Designing a minibinder for a FleQ domain

How can a small protein grip a site that is part polar backbone and part oily surface? The target, a flagellar regulatory FleQ domain-containing protein from Gammaproteobacteria, offers a strand available for hydrogen bonding, hydrophobic side chains beside it, and an acidic tail. All structures and binding effects described here, however plausible, are computed rather than measured.

Target sequence: MDNTDGMIMVVNRSGSAAENLKELIEFMDAPNVCTATPAKWQQEIGDNRLEAVFIGPDLSDKDVRSLVDDIGKLDPNIPIVMLTEEDQE

Starting binder, 89 residues: MKRRNKKARLFLRFVITKSGGGYFHRLYLHLYPRIKVYNLISSSSSDEEEALAFLIKEALKIIRKYKKLLEEDASEADETKALLEAVED

Predicted structure:
């Protein structure tokens, strides 16, 4: 089965946060956006071509580092967008 | 054109930052293997969803340009130049 476009993956701990981010990305004319947890993101790729990964701000630093490392091992050309909080008090 | 293996070119990593006050306001681009950090753009909106959508749009614009440059088998230097020029518009 061939896809017409690549897949954008959204990885969050919270399913509702993932869906909200997915909807925002879809408005940018990205027709194939999928959500996943850090535990299952590779399974959810299936036969799709992974175009980019968005990492939500609700993952621990350890989970983010592991995810970034694993994505790089899969294909180092996959762009990663990390949402994070500045340390501003 | 026949080239050596196209392993590990530029690693595009974007950081979309959220202030301690709860809205996203800055997009950074990290280009590896050299650690270069570019402060690409800031949102002027104080509405979290509007600011996030704007920054996602800017990140996707650059990601799409990068994918096109990879298909064209552009050199690393040409990729860097084109990606930075995409920010200026």
């Amino acid at each position: 089965m061939d896809n017409t476009d690549g897949m954008i993956m959204v990885v969050n701990r919270s399913g509702s946060a993932a869906e909200n981010l997915k909807e925002l990305i879809e408005f940018m004319d990205a027709p194939n956006v999928c959500t996943a947890t850090p535990a299952k993101w590779q399974q959810e790729i299936g036969d799709n071509r992974l175009e980019a990964v968005f990492i939500g701000p609700d993952l621990s630093d350890k989970d983010v580092r592991s995810l970034v490392d694993d994505i790089g091992k899969l294909d180092p050309n996959i762009p990663i967008v990390m949402l994070t909080e500045e340390d501003q008090e | 054109m026949k080239r050596r293996n196209k392993k590990a070119r530029l690693f595009l990593r974007f950081v979309i930052t959220k202030s301690g006050g709860g809205y996203f306001h800055r997009l950074y681009l990290h280009l590896y293997p050299r650690i270069k950090v570019y402060n690409l753009i800031s949102s002027s909106s104080s509405d979290e969803e509007e600011a996030l959508a704007f920054l996602i749009k800017e990140a996707l614009k650059i990601i799409r340009k990068y994918k096109k440059l990879l298909e064209e088998d552009a050199s690393e230097a040409d990729e860097t130049k084109a990606l930075l020029e995409a920010v200026e518009d």

The binder lays its first strand along target residues Ile80 to Glu86 and rests its first helix against target Leu24, Met28 and Phe54. Each design is made from the reference, the best binder so far, and compared with it.

1. In the computational model, does R9Y+I16H tighten or loosen the complex? It loosens it. Binder Tyr9 gains contact with target Val68, Pro76 and Ile80, but the pose shifts, and His16 lacks the old isoleucine's packing against target Val81 and Leu83. That hydrophobic loss may outweigh the gain, though neither mutation is tested alone.

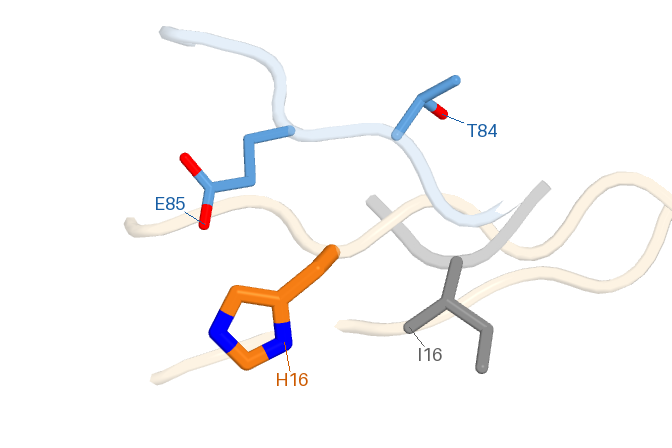
I16H near target Thr84 and Glu85, with the old binder overlaid on the new pose, the old side chain gray, the new one orange and target residues blue. Only one of the repeated predictions is pictured each time, with dashes for its possible hydrogen bonds; a bond that most other predictions lack is treated as absent in the text.

2. May I ask whether F14K reduces the binder's predicted hold on the target? Yes, greatly. Binder Phe14 touches target Val81 while its backbone pairs with target Ile80 and Met82. With lysine, no reliable pose emerges, probably because burying a charge here is costly.

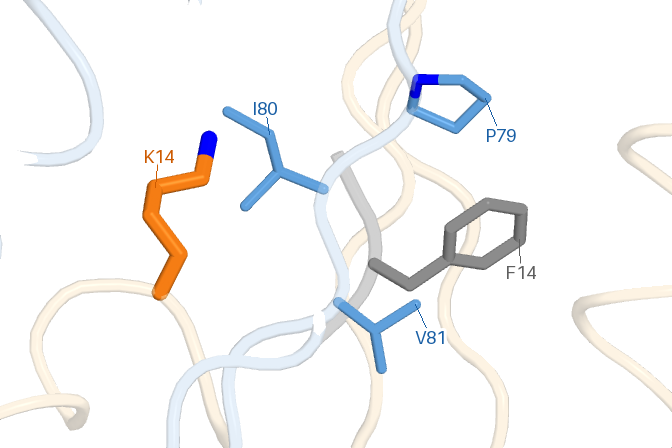
F14K overlaid on the earlier pose, beside target Pro79, Ile80 and Val81.

3. Is the L12K+K57R variant predicted to be a poorer binder than the reference? Yes, far poorer. Binder Leu12 and Lys57 originally meet target Pro79 and Met28, respectively, but the variant cannot be placed with confidence. Charging the leucine position seems the likelier cause, since arginine preserves lysine's charge.

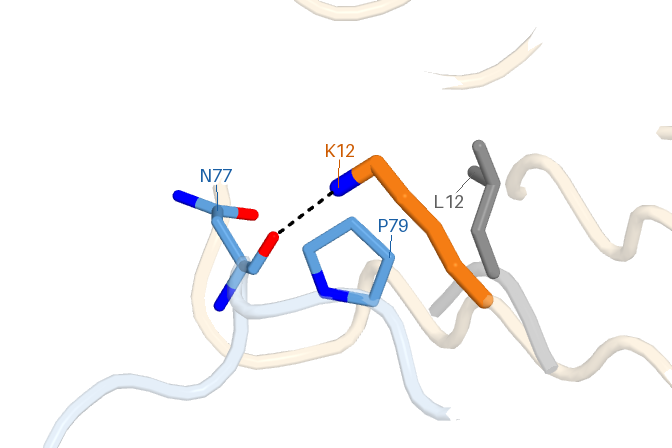
L12K beside target Asn77 and Pro79.

4. Does T17I+Y66F tighten or loosen the modelled complex? It loosens it. Binder Ile17 makes fuller contact with target Thr84 and Glu86, but Phe66, lacking tyrosine's hydroxyl, gives up a hydrogen bond to target Asn77, and packing against target Pro79 also disappears. Either mutation could be responsible.

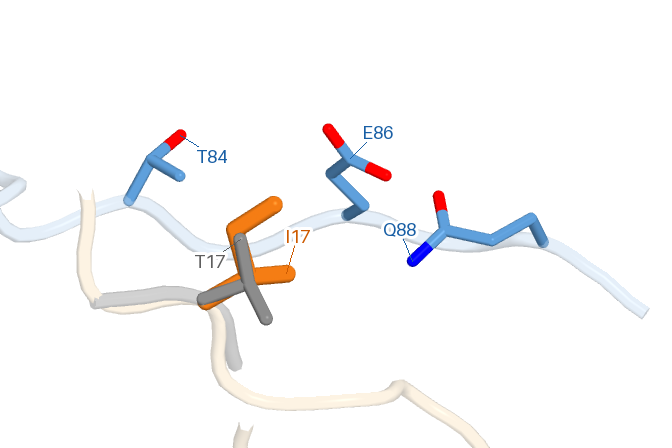
T17I beside target Thr84, Glu86 and Gln88.

5. Does R13E+Y66H+K67Y reduce how well the binder is expected to hold on? No, the hold becomes firmer. Binder residue 13 leaves target Val68 and Ile80 to touch Met82 and hydrogen-bond to Thr84. Binder His66 and Tyr67 bond to the backbones of target Asn77 and Glu51, respectively, and both rings meet target Pro79. The strand pairing also slides, bringing binder Phe14 opposite target Met82 and Thr84, so no single mutation can take the credit. All three enter the reference.

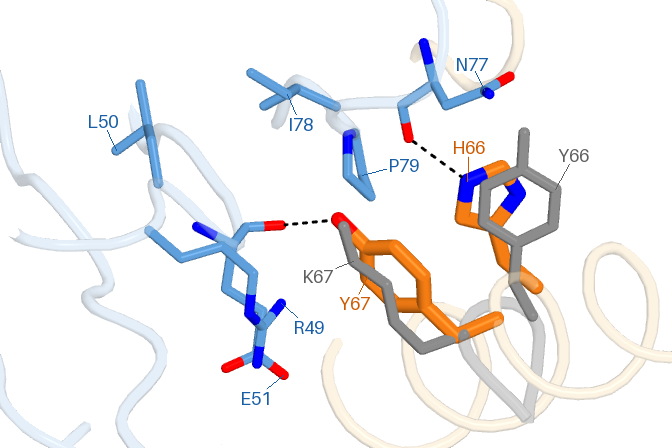
K67Y and Y66H near target Glu51, Asn77 and Pro79.

6. Is the A8V+F11L variant a poorer binder in the model? No, about equivalent, and the reference stays. Binder Val8 loses alanine's contact with target Ile80, while Leu11 keeps target Met82 and trades Ile80 for Val68. One hydrophobic side chain apparently stands in for another at position 11.

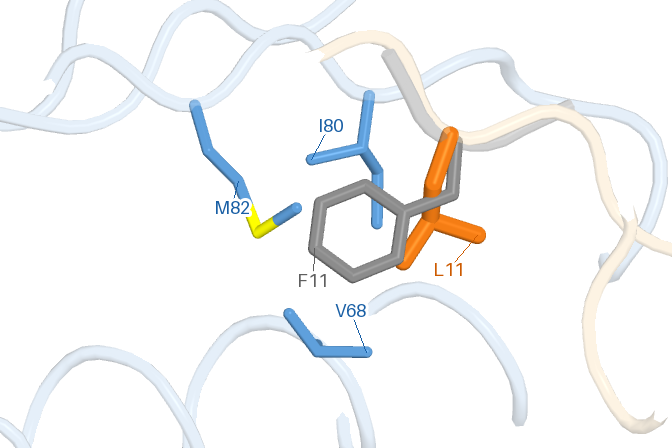
F11L beside target Val68, Ile80 and Met82.

7. Is I56D+H66S predicted to tighten or loosen the complex? It loosens it severely. Binder Ile56 normally nestles among target Leu21, Leu24 and Ile25, where aspartate would shed water without finding a charge partner. That may explain why no convincing pose remains, although losing the binder's His66 ring could contribute.

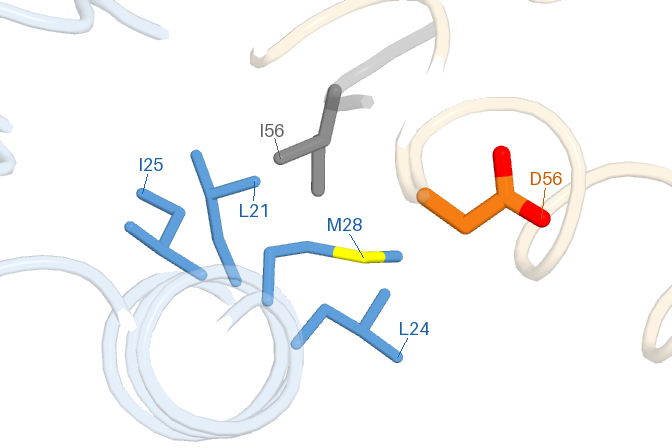
I56D overlaid on the earlier pose, among target Leu21, Leu24, Ile25 and Met28.

8. Does A8M reduce the computed hold on the target? No, it is essentially unaffected, and the mutation is left behind. Like valine, methionine in this binder loop loses the contact with target Ile80, suggesting that the contact is dispensable.

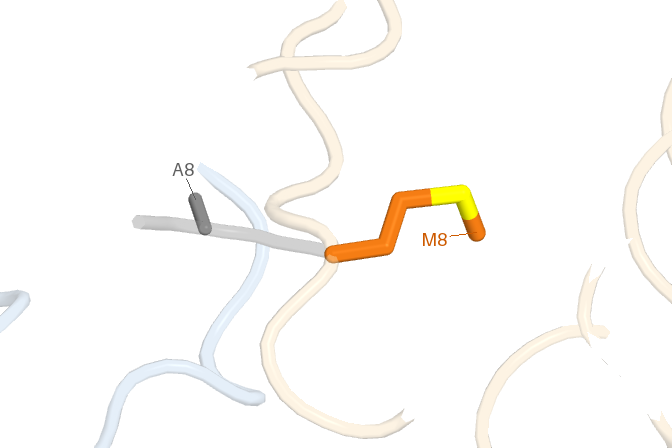
A8M with the old binder overlaid on the new pose and no target residue near enough to draw.

9. Is the E49D+H66N variant expected to bind more poorly than the reference? No, about equally, so the reference stands. Binder residue 49 exchanges packing against target Leu24 for a hydrogen bond to Asn20, while binder Asn66 only grazes target Asn77 and Pro79. Gains and losses may cancel.

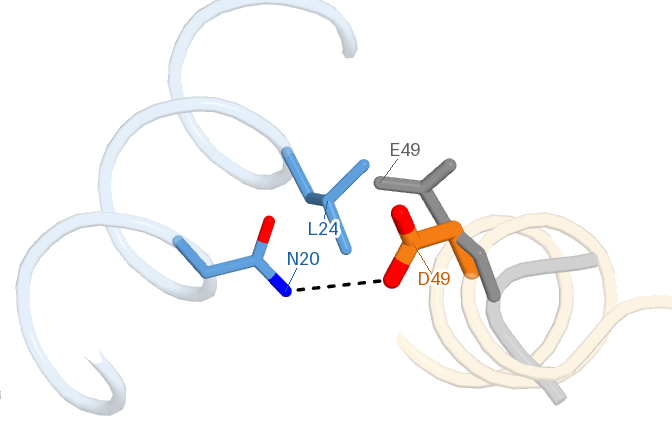
E49D beside target Asn20 and Leu24.

10. In the model, does R9L+F14H+V15I tighten or loosen the complex? It loosens it greatly. In the reference, binder Arg9 bonds to target Pro76 backbone to backbone, Val15 touches target Glu86, and Phe14 sits against target Phe54, Val81 and Leu83. The variant has no dependable pose. Polar histidine in that oily patch is a plausible cause, echoing F14K, but is not isolated.

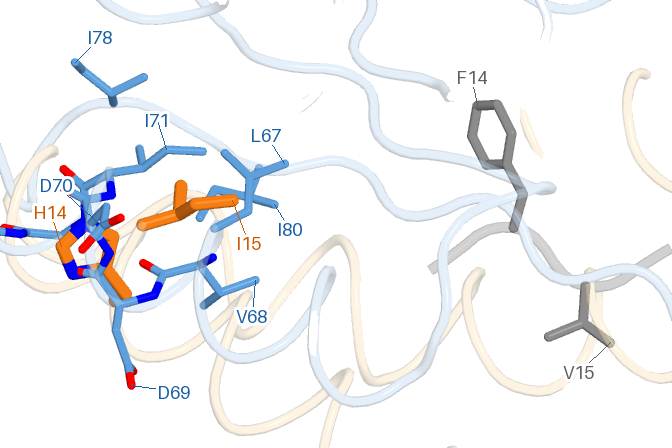
F14H and V15I overlaid on the earlier pose, with target residues including Val68, Ile71 and Ile80.

11. Does K6M+T17L weaken the predicted grip? Yes, the grip is reduced. Binder residue 6 loses contact with target Lys73. Binder Leu17 still touches target Glu86 and Gln88 but cannot replace threonine's hydrogen bond to Glu86, which may matter along this polar tail.

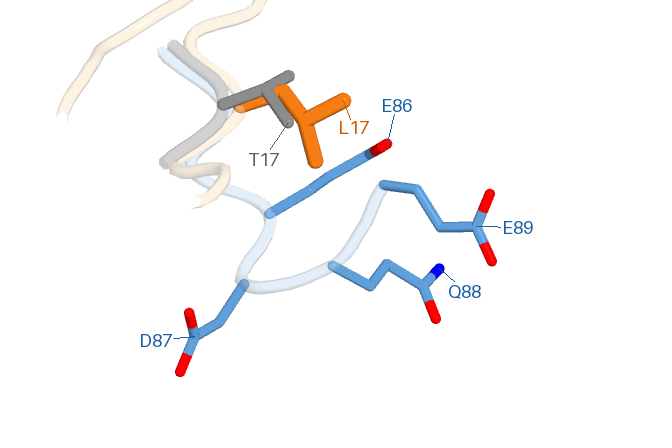
T17L beside target Glu86, Asp87, Gln88 and Glu89.

12. Is the F14M variant predicted to be a poorer binder? No, a better one, and it becomes the reference. Methionine keeps the backbone bonds and the contacts with target Phe54, Val81 and Leu83. Binder Ala59 now reaches target Val81, and binder Leu60 reaches target Phe54, perhaps because a flexible chain lets the helix settle closer than a ring does.

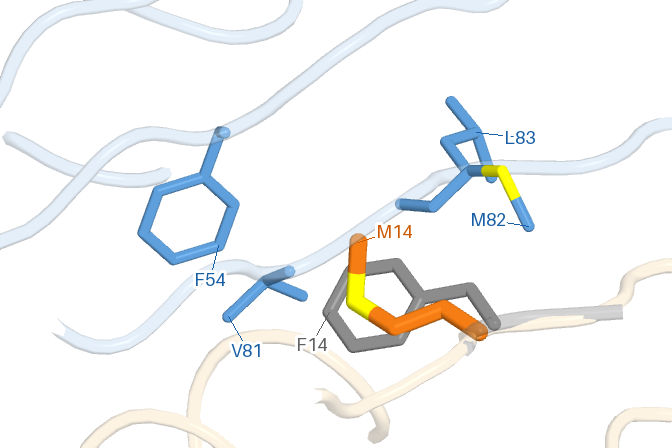
F14M beside target Phe54, Val81, Met82 and Leu83.

13. Does R34F+E48A tighten or loosen the computed complex? It loosens it. Removing binder Glu48 should ease repulsion from target Glu85, and binder Arg34 only brushes target Met82. Neither replacement makes a lasting contact, and these local changes do not readily explain the result.

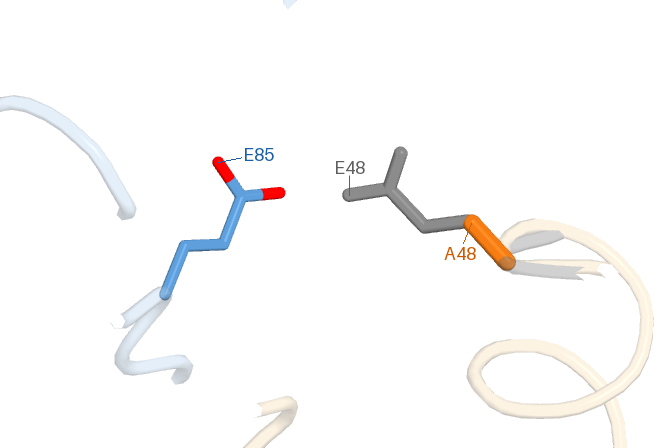
E48A near target Glu85.

14. Might F11L+S19K reduce the binder's modelled hold? No, it becomes firmer, and both mutations are carried forward. Binder Leu11 retains contact with target Ile80 and Met82, residue 19 skims target Gln88 instead of Glu89, and binder Arg9 gains a bond to the backbone of target Val68. Lysine may suit the acidic tail, but its effect is not separated from leucine's.

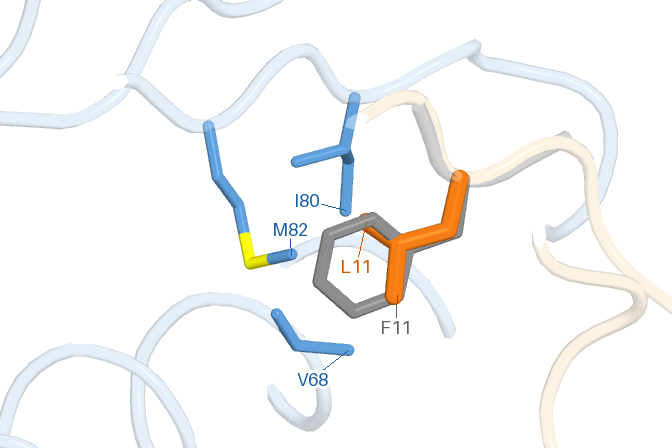
F11L with target Val68, Ile80 and Met82.

15. Is the L12A variant a poorer binder by prediction? Yes, much poorer. Binder Ala12 keeps the backbone bonds to target Ile80 and Met82 and still touches Val81, although binder Arg9 loses its contacts with target Val68 and Pro76. Alanine's partners alone do not explain the drop; it probably buries too little surface.

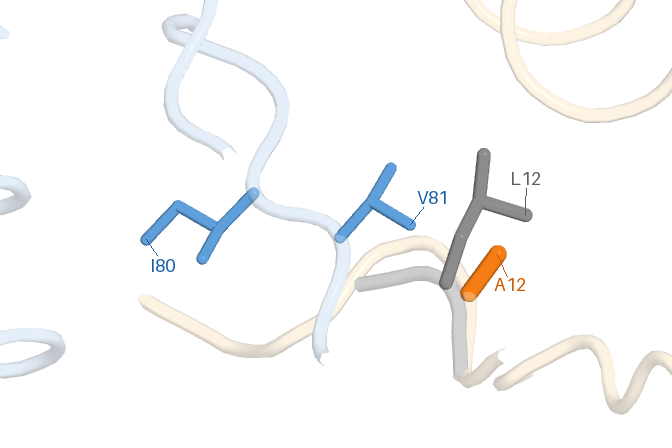
L12A beside target Ile80 and Val81.

16. Does K7R tighten or loosen the complex? Neither; the modelled binding is about the same, and lysine stays. Neither side chain in this binder loop steadily touches the target, which fits the indifference to a swap that preserves charge.

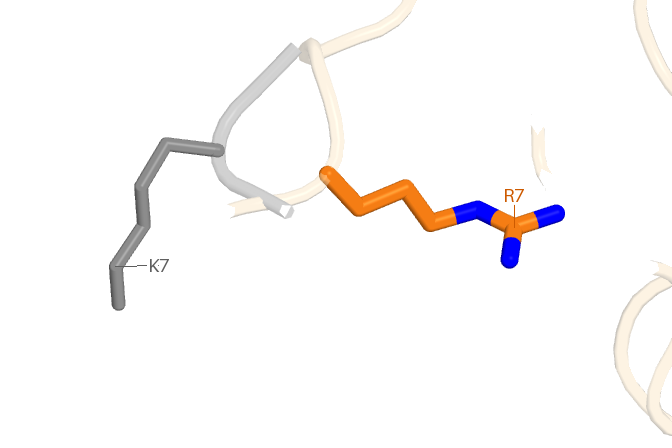
K7R, with no target residue close enough to show.

17. Does A53T reduce the expected hold? No, it is about unchanged, and alanine is retained. Binder Ala53 lies at the fringe of target Leu24 and Met28, and the larger threonine rests against Met28, apparently adding too little to matter.

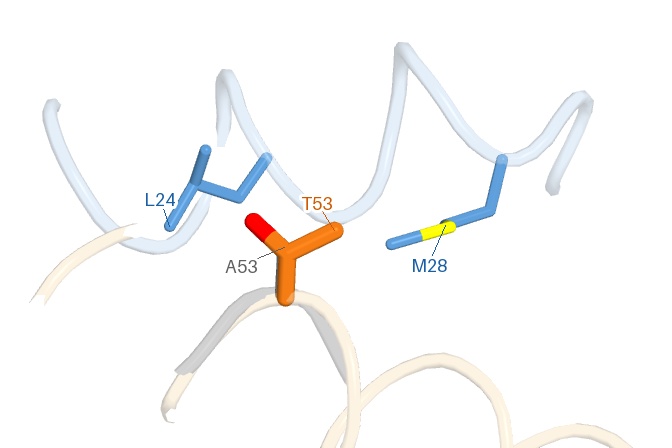
A53T beside target Leu24 and Met28.

18. Is the R3H+L12I+V15I variant computed to be a poorer binder than the reference? Yes, poorer. Binder residue 3 still makes no steady contact, Ile12 keeps leucine's partners, and Ile15 adds target Thr84. However, binder Glu13 loses target Met82 and its bond to Thr84. The new isoleucines may disturb their neighbor, though their separate effects are unknown.

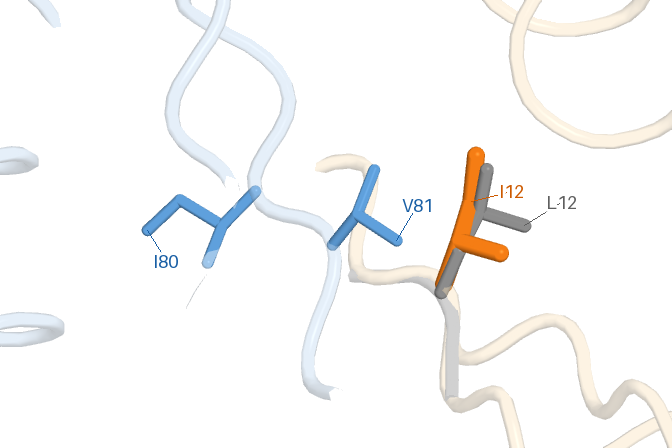
L12I beside target Ile80 and Val81.

The best binder overall is design 14, which carries F11L+R13E+F14M+S19K+Y66H+K67Y. It is predicted to bind far better than the start, through a confidently modelled interface.

Final sequence: MKRRNKKARLLLEMVITKKGGGYFHRLYLHLYPRIKVYNLISSSSSDEEEALAFLIKEALKIIRKHYKLLEEDASEADETKALLEAVED

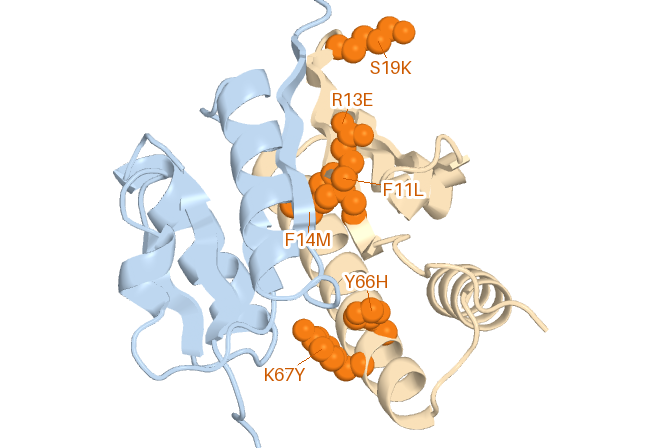
The final complex, with the target pale blue, the binder pale orange and side chains that differ from the start as orange spheres.

What does this target want? The predictions favor a binder strand whose residues 10 to 18 pair with the target backbone from Ile80 to Gln88. Leucine is preferred at binder position 12, against target Val81, and methionine outperforms phenylalanine at 14, against target Phe54, Val81 and Leu83. Binder Leu52, Ile56, Leu60 and Ile63 extend this hydrophobic surface along the helix.

Around that core, the predictions favor hydrogen-bonding side chains such as binder Glu13, Thr17, His66 and Tyr67, and perhaps a positive charge at 19, although this evidence comes from combined mutations. The changes tried at binder positions 7, 8 and 53 offer little. Above all, the models argue against shrinking Leu12 or placing charged or polar side chains at binder positions 12, 14 and 56.